# Antibody Fv mutations against a DUF960 protein

A glutamate, wedged between a second glutamate and a proline, marks a loop joining two strands of the target, a DUF960 domain-containing protein from Propionispira arboris. All structures here were modelled, and each outcome reflects a computed assessment of the interface, not a measured affinity.

Target sequence: MFTNKRYITCGISSAIPEELQLALWSMIDNFRASTDIEVDYLQIFSLSNQKGKQKIIHRQEEPVYYNEIVVAFIWNPVENAKIFVVDDGEHSTMMLAEEY

Starting Fv: VH: DVQLQESGPSLVKPSQTLSLTCSVTGDSKHIKYVSWIRKFPGNRLEYMGYVSRKSKTQYNPSLKSRISITRDTSKNQYYLDLNSVTTEDTATYYCANLSQAYWGQGTLVTVSA VL: DIVLTQSPATLSVTPGNSVSLSCRASQSVKQVLHWYQQKSHESPRLLIKFADDLHSGIPSRFSGSGSGTDFTLSINSVETEDFGMYFCQQVDGNLYTFGGGTKLEIK

Modelled complex:
């Protein structure tokens, strides 16, 4: 899962800064590398502003996986965004939840 | 759509093994796990365990000595065996896929002499 | 051994009023807390995932909040079809636990 070519949608390109995109991909890579939990095709991210810092919640529905981090170096945190990263068997695509 | 259906005996005697079948029909390609959950009289729910399509299992520790959850890939069926039952095992038993939020209708099993 | 304590055990409400149901965990479950509804003679129905994520097809009058040990399910303007049992559920290392439930009934 998530070892194939990686793409982003126009929605991601316009709404999500590149450094944040890289952080989301890195969180998937860390999940793949650091756990015996099976990685599913759908990875879910929630972005919010926590006291001027970027909060990122990474989730998988089943088997359940949950991780959250707060990133201090993001100047303008993205608020109230939900992002899906989907592996369709040929490609991995990052998209806004409303684009899914 | 996916449908899950429990089947098996409605009455089991104490000390025997409770055996149930979950049949999965419809577009089941996204069903990677089947879980068993039971509801006791008094409306308490207990998660029992799951089996994956790769036959990986996880069981509730309180049941681990008595429970076995298995599958038959050719029939798309999943099985629950609970050994050495007592009257405290009387419950409605459900099979479910929790990630897709599909549940069977449930089957009441009474353990009585 | 995580215990989920739901309160109150029974909650009586007149349709049209709003209610809040409580679930308290014996130790932090972060946001890994789900809410289910079960009506008489029906299977459980998933309402909320991960404390505050409304499941597809669930009416927007349902909402969830909380993190760590204290969680709330809110129903704004209760409708007659909302009466029944409500359960919280957590997952810790593939161990699933349900709360004891709250019965929502007509006042």
């Amino acid at each position: 899962m998530f070892t194939n070519k990686r793409y982003i949608t126009c929605g991601i390109s316009s709404a999500i800064p590149e450094e944040l995109q890289l952080a989301l991909w890195s969180m998937i890579d860390n999940f793949r590398a650091s756990t015996d939990i099976e990685v599913d095709y759908l990875q879910i991210f929630s972005l919010s502003n926590q006291k001027g810092k970027q909060k990122i919640i990474h989730r998988q529905e089943e088997p359940v996986y949950y991780n959250e981090i707060v990133v201090a170096f993001i100047w303008n945190p993205v608020e109230n965004a939900k992002i899906f990263v989907v592996d369709d068997g040929e490609h991995s695509t990052m998209m806004l939840a409303e684009e899914y | 759509d996916v449908q899950l259906q429990e089947s098996g005996p409605s009455l089991v005697k104490p000390s025997q093994t409770l055996s149930l079948t979950c049949s999965v029909t419809g577009d089941s390609k996204h069903i990677k796990y089947v879980s068993w959950i039971r509801k006791f009289p008094g409306n308490r729910l207990e998660y029992m365990g799951y089996v994956s399509r790769k036959s990986k299992t996880q069981y509730n520790p309180s049941l681990k000595s008595r429970i076995s959850i298995t599958r038959d890939t050719s029939k798309n069926q999943y099985y629950l065996d609970l050994n050495s039952v007592t009257t405290e095992d009387t419950a409605t038993y459900y099979c479910a896929n929790l990630s897709q939020a599909y549940w069977g209708q449930g089957t009441l099993v009474t353990v009585s002499a | 051994d995580i215990v989920l304590t739901q309160s109150p055990a029974t909650l009586s409400v007149t349709p049209g009023n709003s209610v809040s149901l409580s679930c308290r965990a014996s130790q932090s479950v972060k946001q890994v807390l789900h809410w289910y509804q079960q009506k008489s003679h029906e299977s459980p129905r998933l309402l909320i995932k991960f404390a505050d994520d409304l499941h597809s097809g669930i009416p927007s009058r349902f909402s969830g909040s909380g993190s760590g040990t204290d969680f709330t399910l809110s129903i704004n303007s209760v409708e007659t079809e909302d009466f029944g049992m409500y359960f919280c559920q957590q997952v810790d290392g593939n161990l699933y636990t349900f709360g004891g439930g709250t019965k929502l009934e007509i006042k």

Binder residues carry a VH or VL prefix and are numbered sequentially along each chain; unprefixed residues belong to the target. Each mutant was built on, and compared with, the current lead. This was initially the starting Fv, which had no reliable binding pose.

## VH Ser99His and VL Asp53Ile/Tyr96Asp

VH Ser99His with VL Asp53Ile/Tyr96Asp decreased predicted affinity. The mutations lay in CDR-H3, CDR-L2 and CDR-L3, respectively. Neither parent nor mutant could be placed reliably on the target, so contacts offered no explanation.

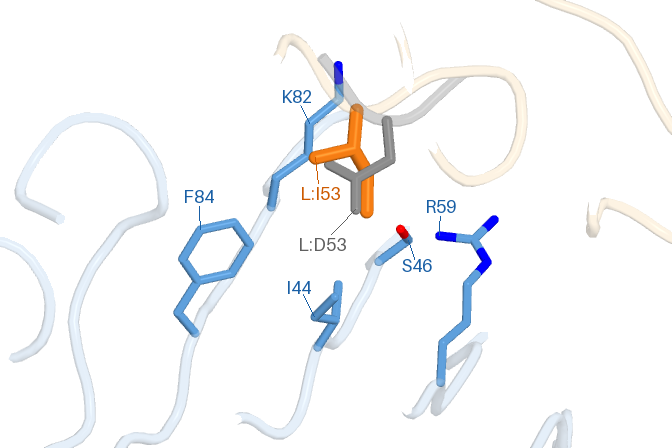
VL Asp53Ile near Arg59, Lys82 and Phe84, with the old binder laid onto the new pose (old side chain gray, new orange, target residues blue). These views use one predicted model apiece and draw its polar contacts as dashes; the description keeps to bonds found in a majority of the models.

## VH Tyr33Asn

VH Tyr33Asn left predicted affinity essentially unchanged. The new CDR-H1 asparagine rested against Glu62 and hydrogen-bonded to its backbone, whereas the parent had no dependable pose for comparison. The mutation was not kept.

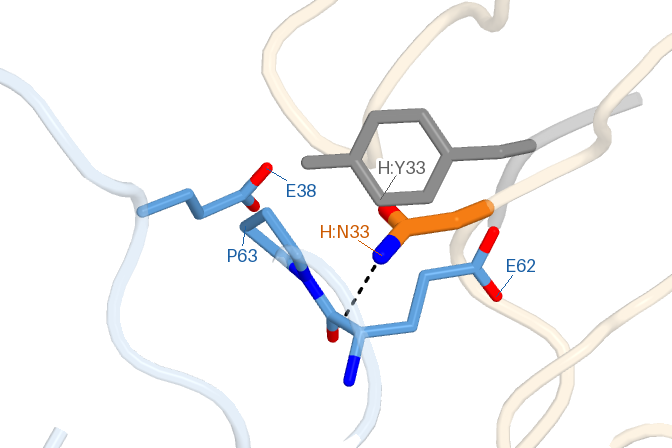
VH Tyr33Asn with Glu38, Glu62 and Pro63.

## VH Leu98Gln and VL Lys30Arg/Asp53Glu

VH Leu98Gln with VL Lys30Arg/Asp53Glu was predicted to boost binding, and this mutant became the current lead. A defined interface emerged. In CDR-H3, VH Gln98 packed against Pro63 and Val64, hydrogen-bonded to the Val64 backbone, and bonded through its own backbone to Glu62. VL Arg30 in CDR-L1 lay against Tyr66. VL Glu53 in CDR-L2 formed salt bridges with Arg59 and Lys82, although it also approached the like-charged Glu61.

A glutamine amide can bond to exposed loop backbone as leucine cannot, and glutamate reaches farther than aspartate. Either might have helped, but no mutation was tested alone.

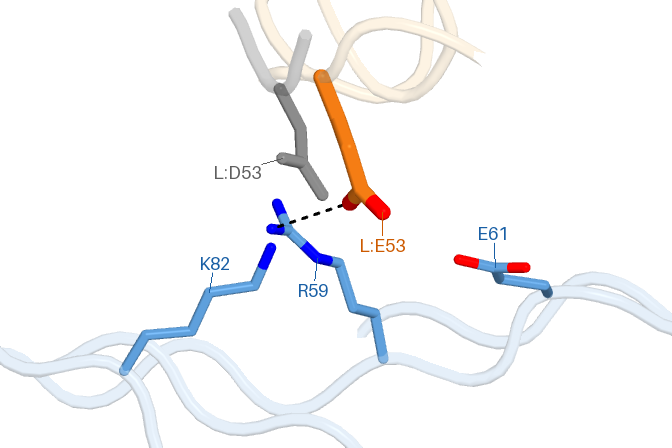
VL Asp53Glu with Arg59, Glu61 and Lys82.

## VH Lys56Asp

Predicted affinity held roughly steady with VH Lys56Asp, which was not adopted. The CDR-H2 lysine had formed a salt bridge with Asp36, while the aspartate made no lasting contact. VH Ser99 also lost its packing against Glu62. Tolerance of a charge reversal suggested that the Asp36 bridge contributed little.

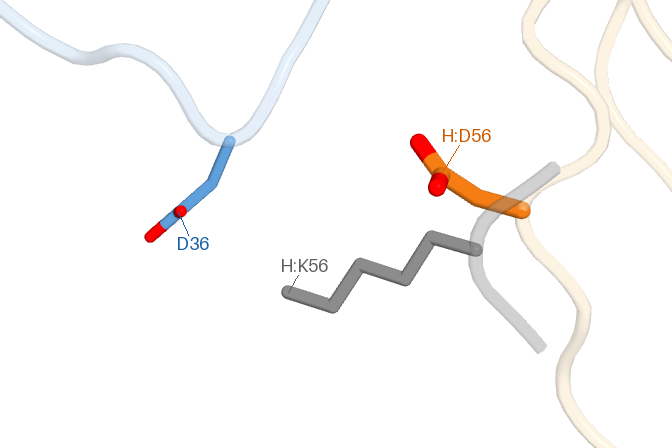
VH Lys56Asp with Asp36.

## VH Ser99Thr and VL Phe50Gln

Combining VH Ser99Thr and VL Phe50Gln sharply decreased predicted affinity, and the pose became uncertain. VH Ser99 had hydrogen-bonded to Glu62 through both side chain and backbone. VL Phe50, in CDR-L2, had packed across Arg59, Glu61, Val64 and Tyr66. Losing that broad aromatic surface was a plausible cause, though the added methyl group of threonine might also have crowded Glu62.

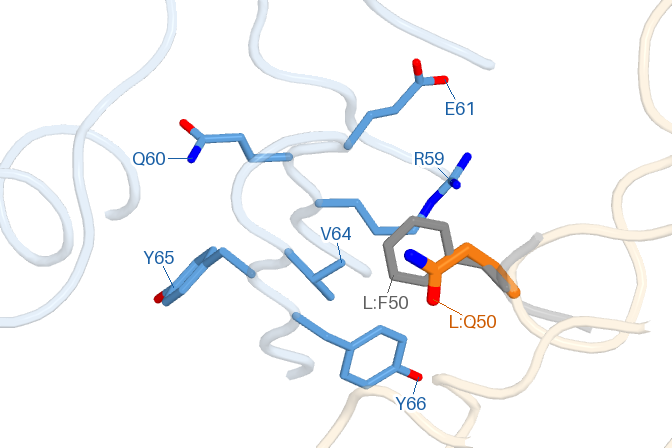
VL Phe50Gln with Arg59, Glu61, Val64 and Tyr66.

## VH Ser99Ala and VL Arg30Lys

VH Ser99Ala with VL Arg30Lys was predicted to diminish binding. The alanine still touched Glu62 but made neither of the serine's hydrogen bonds, while VL Lys30 packed against Tyr66 as arginine had. New contacts from VH Tyr33 to Glu62, VH Lys54 to Glu38 and VL Gln31 to Tyr66 did not compensate. The missing hydroxyl, a good partner for a carboxylate, may have mattered, but its effect was not isolated.

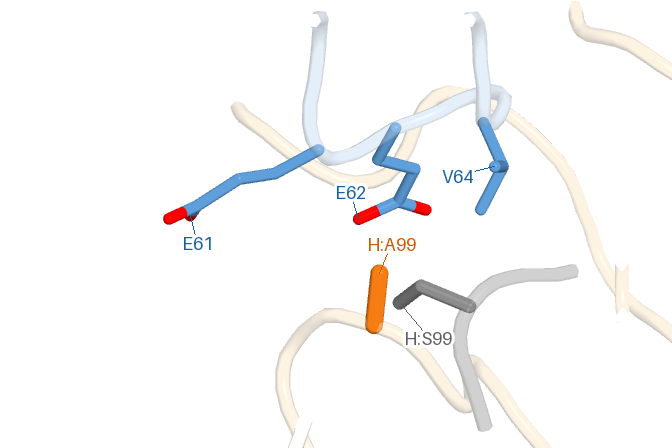
VH Ser99Ala with Glu61, Glu62 and Val64.

## VH Tyr33Asn/Val34Leu

Predicted affinity increased with VH Tyr33Asn/Val34Leu, and the pair entered the current lead. VH Tyr33 had packed against Pro63, which the asparagine only grazed. Neither valine nor leucine at VH position 34 made steady target contact, so the contacts did not account for the gain. Leucine might have altered the packing beneath CDR-H1, but the earlier neutral result for VH Tyr33Asn came from a different background and could not settle the credit.

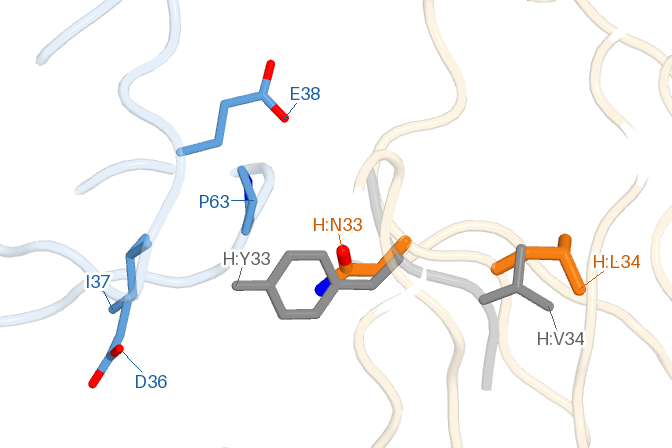
VH Tyr33Asn/Val34Leu with Asp36, Glu38 and Pro63.

## VH Lys32Arg/Arg53Asn and VL Arg30Phe

A large decrease in predicted affinity followed VH Lys32Arg/Arg53Asn with VL Arg30Phe, and no trustworthy pose remained. In the current lead, VH Lys32 of CDR-H1 formed a salt bridge with Asp40 and packed against Glu38, Glu62 and Pro63. VH Arg53 of CDR-H2 paired with Glu38, and VL Arg30 lay on Tyr66. Removing two positive charges facing an acidic site was probably unfavorable, although the three effects could not be separated.

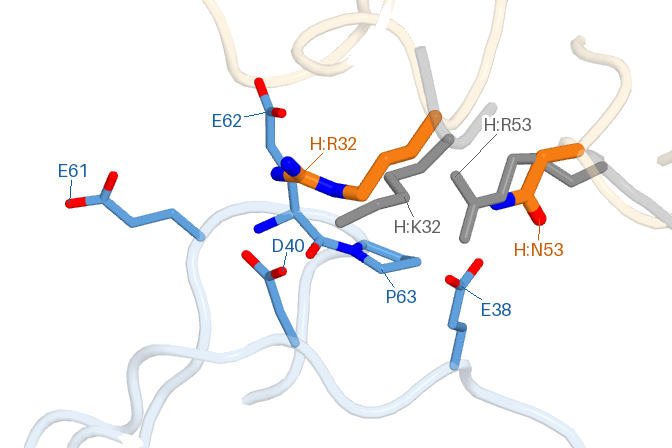
VH Lys32Arg/Arg53Asn with Glu38, Asp40, Glu62 and Pro63, the mutant laid onto the earlier design's pose.

## VL Gln31Lys/Asp92Asn

VL Gln31Lys/Asp92Asn decreased predicted affinity. In CDR-L1, the lysine packed against Tyr66 just as glutamine had, and neither residue at VL position 92 in CDR-L3 engaged the target steadily. The contacts left the loss unexplained, but a more positive binder was evidently not always favored by this acidic site.

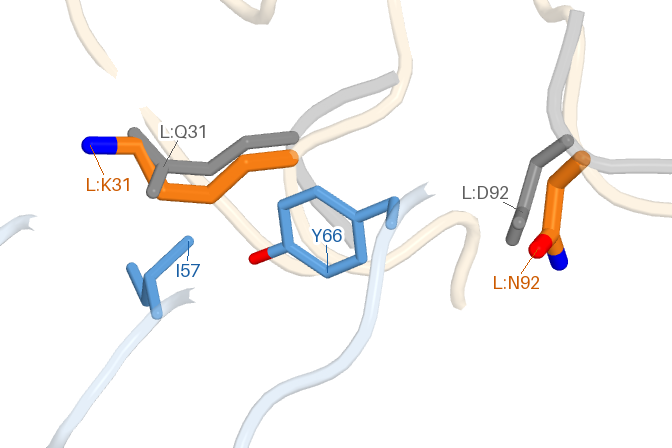
VL Gln31Lys/Asp92Asn with Ile57 and Tyr66.

## VH Lys32Arg/Arg53Glu and VL Val32Thr

Binding was predicted to diminish with VH Lys32Arg/Arg53Glu and VL Val32Thr. VH Arg32 kept the Asp40 salt bridge but lost the lysine's packing against Glu38, Glu62 and Pro63. VH Glu53 touched Glu38 and made a backbone hydrogen bond to it, but replaced a salt bridge with neighboring negative charges. VL Thr32 in CDR-L1 preserved the valine's contact with Tyr66. Repulsion and lost packing were both plausible contributors.

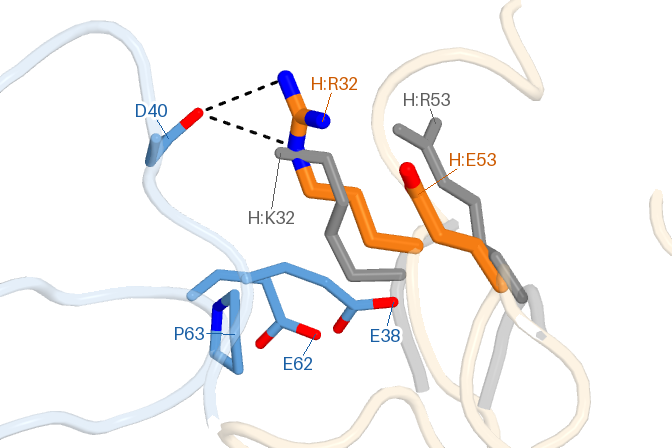
VH Lys32Arg/Arg53Glu with Glu38, Asp40, Glu62 and Pro63.

## VH Ser55Gly and VL Gln31Lys

Pairing VH Ser55Gly with VL Gln31Lys decreased predicted affinity. VH position 55 in CDR-H2 stayed clear of the target, and VL Lys31 maintained contact with Tyr66. Elsewhere, VL Phe50 lost its packing against Glu61, as did VL Val91 against Val64. The light chain may have sat less snugly on the loop, though either mutation could have been responsible.

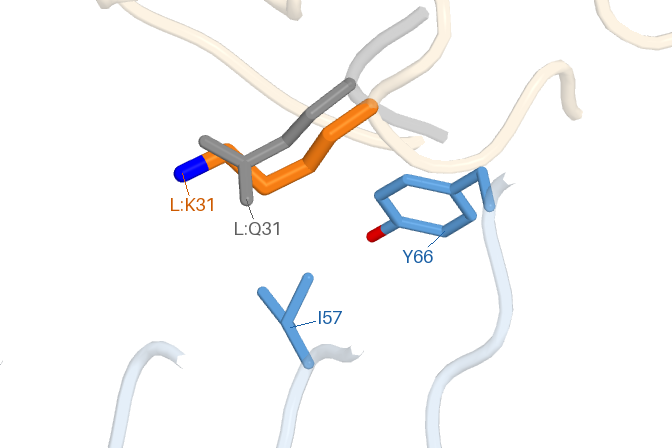
VL Gln31Lys with Ile57 and Tyr66.

## VH Arg53Lys and VL Arg30Lys/Phe50Leu

VH Arg53Lys with VL Arg30Lys/Phe50Leu was predicted to diminish binding severely. VH Lys53 merely brushed Glu38, losing the salt bridge, and VL Lys30 shifted from Tyr66 to Glu68. VL Leu50 retained Arg59 and Tyr66 but not the phenylalanine's contacts with Gln60, Glu61 and Val64.

VH Gln98 traded packing on Pro63 for packing and a hydrogen bond at Val64, while VL Lys49 and VL Val91 lost contact with Glu61 and Val64, respectively. Similar charge and hydrophobicity apparently did not make up for different shapes.

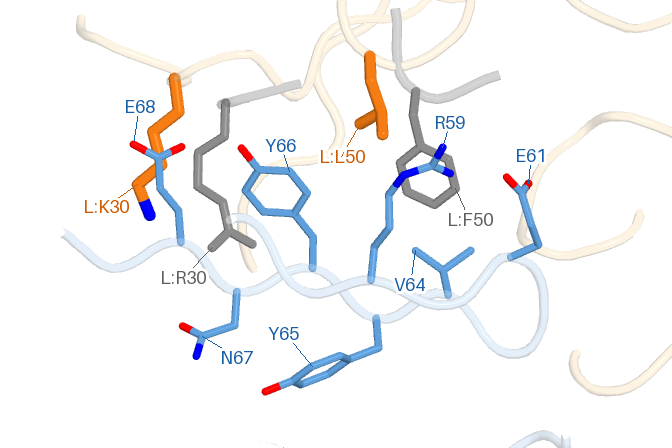
VL Arg30Lys/Phe50Leu with Arg59, Glu61, Val64, Tyr66 and Glu68.

## VL Asp92Asn

On its own, VL Asp92Asn decreased predicted affinity. Neither side chain made steady target contact, but the adjacent VL Val91 lost its packing against Val64. The aspartate might therefore have helped to position CDR-L3. This mutation could also have accounted for the earlier loss with VL Gln31Lys/Asp92Asn.

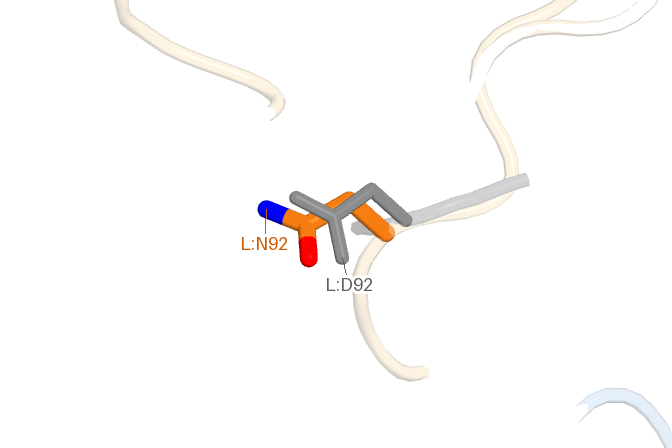
VL Asp92Asn, with no target residue close enough to be drawn.

## VH Lys56Arg

VH Lys56Arg was predicted to diminish binding. Arginine preserved the lysine's salt bridge with Asp36, so the contacts gave no reason for the decline. Because aspartate had been tolerated here in an earlier lead, this bridge appeared to be a poor guide to the outcome.

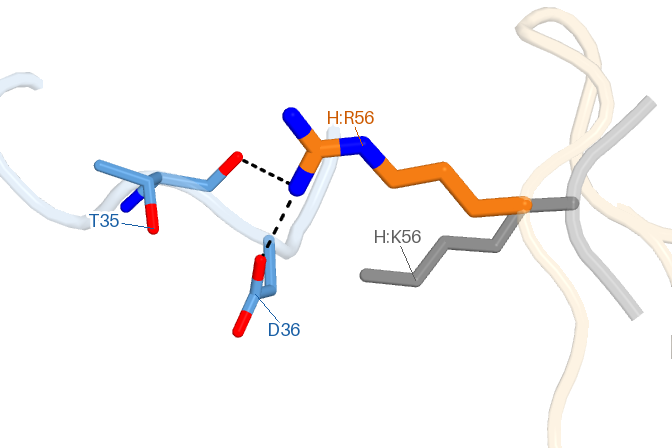
VH Lys56Arg with Thr35 and Asp36.

## VH Lys32Arg/Arg53Lys/Ala101Gly

Predicted affinity decreased with VH Lys32Arg/Arg53Lys/Ala101Gly. VH Arg32 still paired with Asp40 but packed against Asp40 and Tyr41 instead of Glu38, Glu62 and Pro63. VH Lys53 again failed to bridge to Glu38, and VH position 101 in CDR-H3 remained out of contact. VH Ser52 and VH Lys54 gained contacts with Glu38, and VH Asn33 with Glu62, while VH Gln98 left Pro63. Lysine and arginine did not seem interchangeable in these loops, though the glycine might also have contributed.

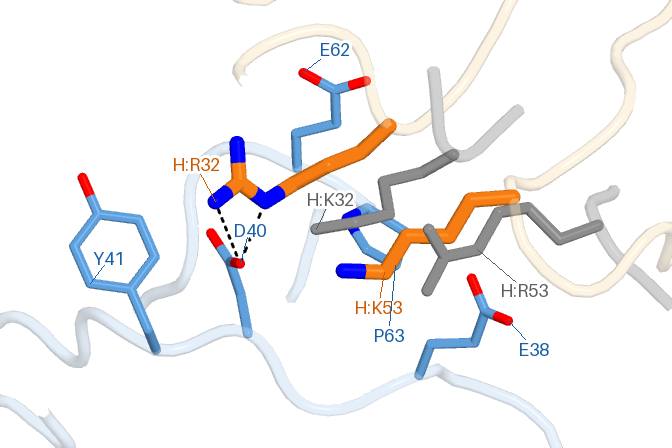
VH Lys32Arg/Arg53Lys with Glu38, Asp40, Tyr41, Glu62 and Pro63.

## VH Arg53Gly and VL Phe50Leu

VH Arg53Gly with VL Phe50Leu caused a steep decrease in predicted affinity. Glycine could not form the Glu38 salt bridge, and VL Leu50 packed only against Arg59. Contacts from VH Lys32 to Glu62, VL Gln31 to Tyr66 and VL Lys49 to Glu61 also disappeared. Every replacement of VL Phe50 had coincided with a large loss, suggesting that its flat ring helped seat the interface, although it was never mutated alone.

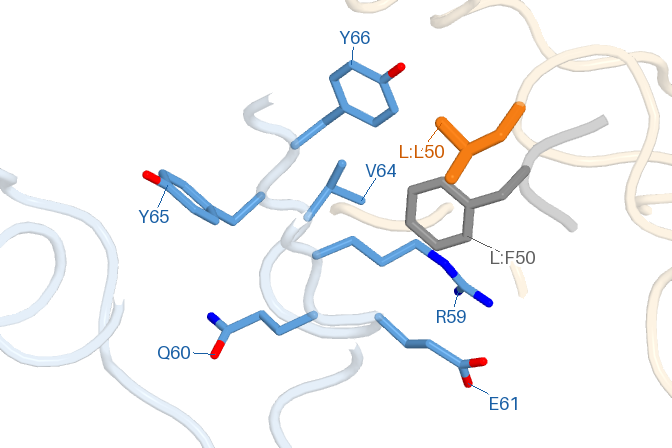
VL Phe50Leu with Arg59, Gln60, Glu61, Val64 and Tyr66.

## VH Lys32Arg and VL Arg30Lys

Together, VH Lys32Arg and VL Arg30Lys were predicted to diminish binding. VH Arg32 kept its contacts with Asp40, Glu62 and Pro63 and added a salt bridge with Glu38, while VL Lys30 stayed against Tyr66. These contacts did not explain the decrease, and the extra bridge did not prevent it.

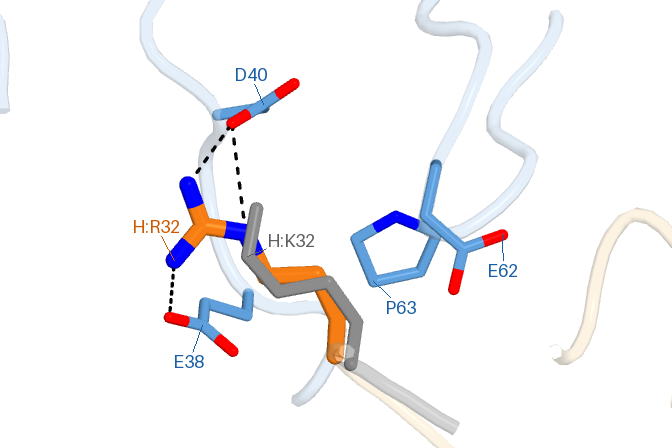
VH Lys32Arg with Glu38, Asp40, Glu62 and Pro63.

## VL Val91Leu

VL Val91Leu increased predicted affinity and was retained. Both side chains packed against Val64 from CDR-L3, but the longer leucine may have filled the space beside this nonpolar residue better. VH Gln98 also regained its hydrogen bond to the Val64 backbone, consistent with a closer fit.

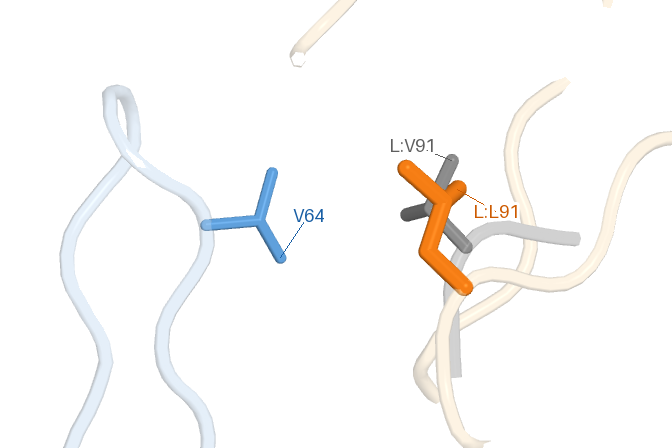
VL Val91Leu with Val64.

## The final lead

The best design overall carried VH Tyr33Asn/Val34Leu/Leu98Gln and VL Lys30Arg/Asp53Glu/Val91Leu. Its predicted affinity was far higher than that of the starting Fv, and its interface was modelled with confidence.

Final Fv: VH: DVQLQESGPSLVKPSQTLSLTCSVTGDSKHIKNLSWIRKFPGNRLEYMGYVSRKSKTQYNPSLKSRISITRDTSKNQYYLDLNSVTTEDTATYYCANQSQAYWGQGTLVTVSA VL: DIVLTQSPATLSVTPGNSVSLSCRASQSVRQVLHWYQQKSHESPRLLIKFADELHSGIPSRFSGSGSGTDFTLSINSVETEDFGMYFCQQLDGNLYTFGGGTKLEIK

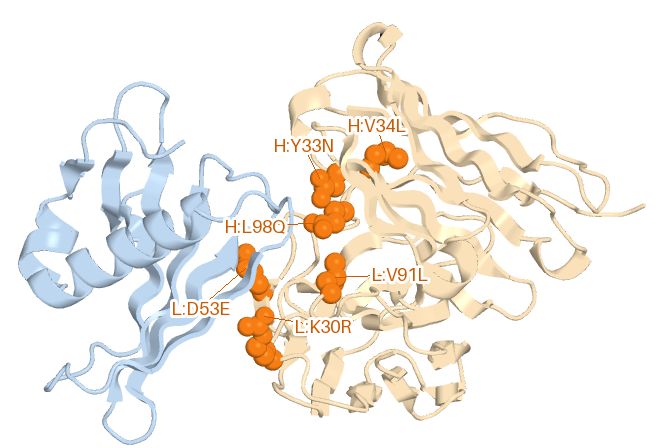
The final complex, with the target pale blue, the binder pale orange and side chains that differ from the start as orange spheres.

## What the predictions favored at this site

The interface centered on the loop from Glu61 to Val64, where the predictions favored hydrogen-bonding side chains in CDR-H3. VH Asn97, VH Gln98 and VH Ser99 all bonded to Glu62, and VH Gln98 also reached the Val64 backbone. Beside them, the models favored nonpolar packing: leucine at VL position 91 against Val64, and an aromatic ring at VL position 50 spanning Arg59, Gln60, Glu61, Val64 and Tyr66. VL Arg30, VL Gln31 and VL Val32 also covered Tyr66.

Around this core, the favored design matched charges locally. VH Lys32 paired with Asp40, VH Arg53 with Glu38, the framework residue VL Lys49 with Glu61, and VL Glu53 with Arg59. The bridge from VH Lys56 to Asp36 appeared dispensable.

The predictions argued against replacing VL Phe50, VH Ser99 or VH Arg53, and against exchanging lysine and arginine at VH position 32 or VL position 30, although all of this evidence came from combined mutations. Single mutants showed that VH Lys56Arg and VL Asp92Asn were also best avoided, the latter despite making no steady contact with the target.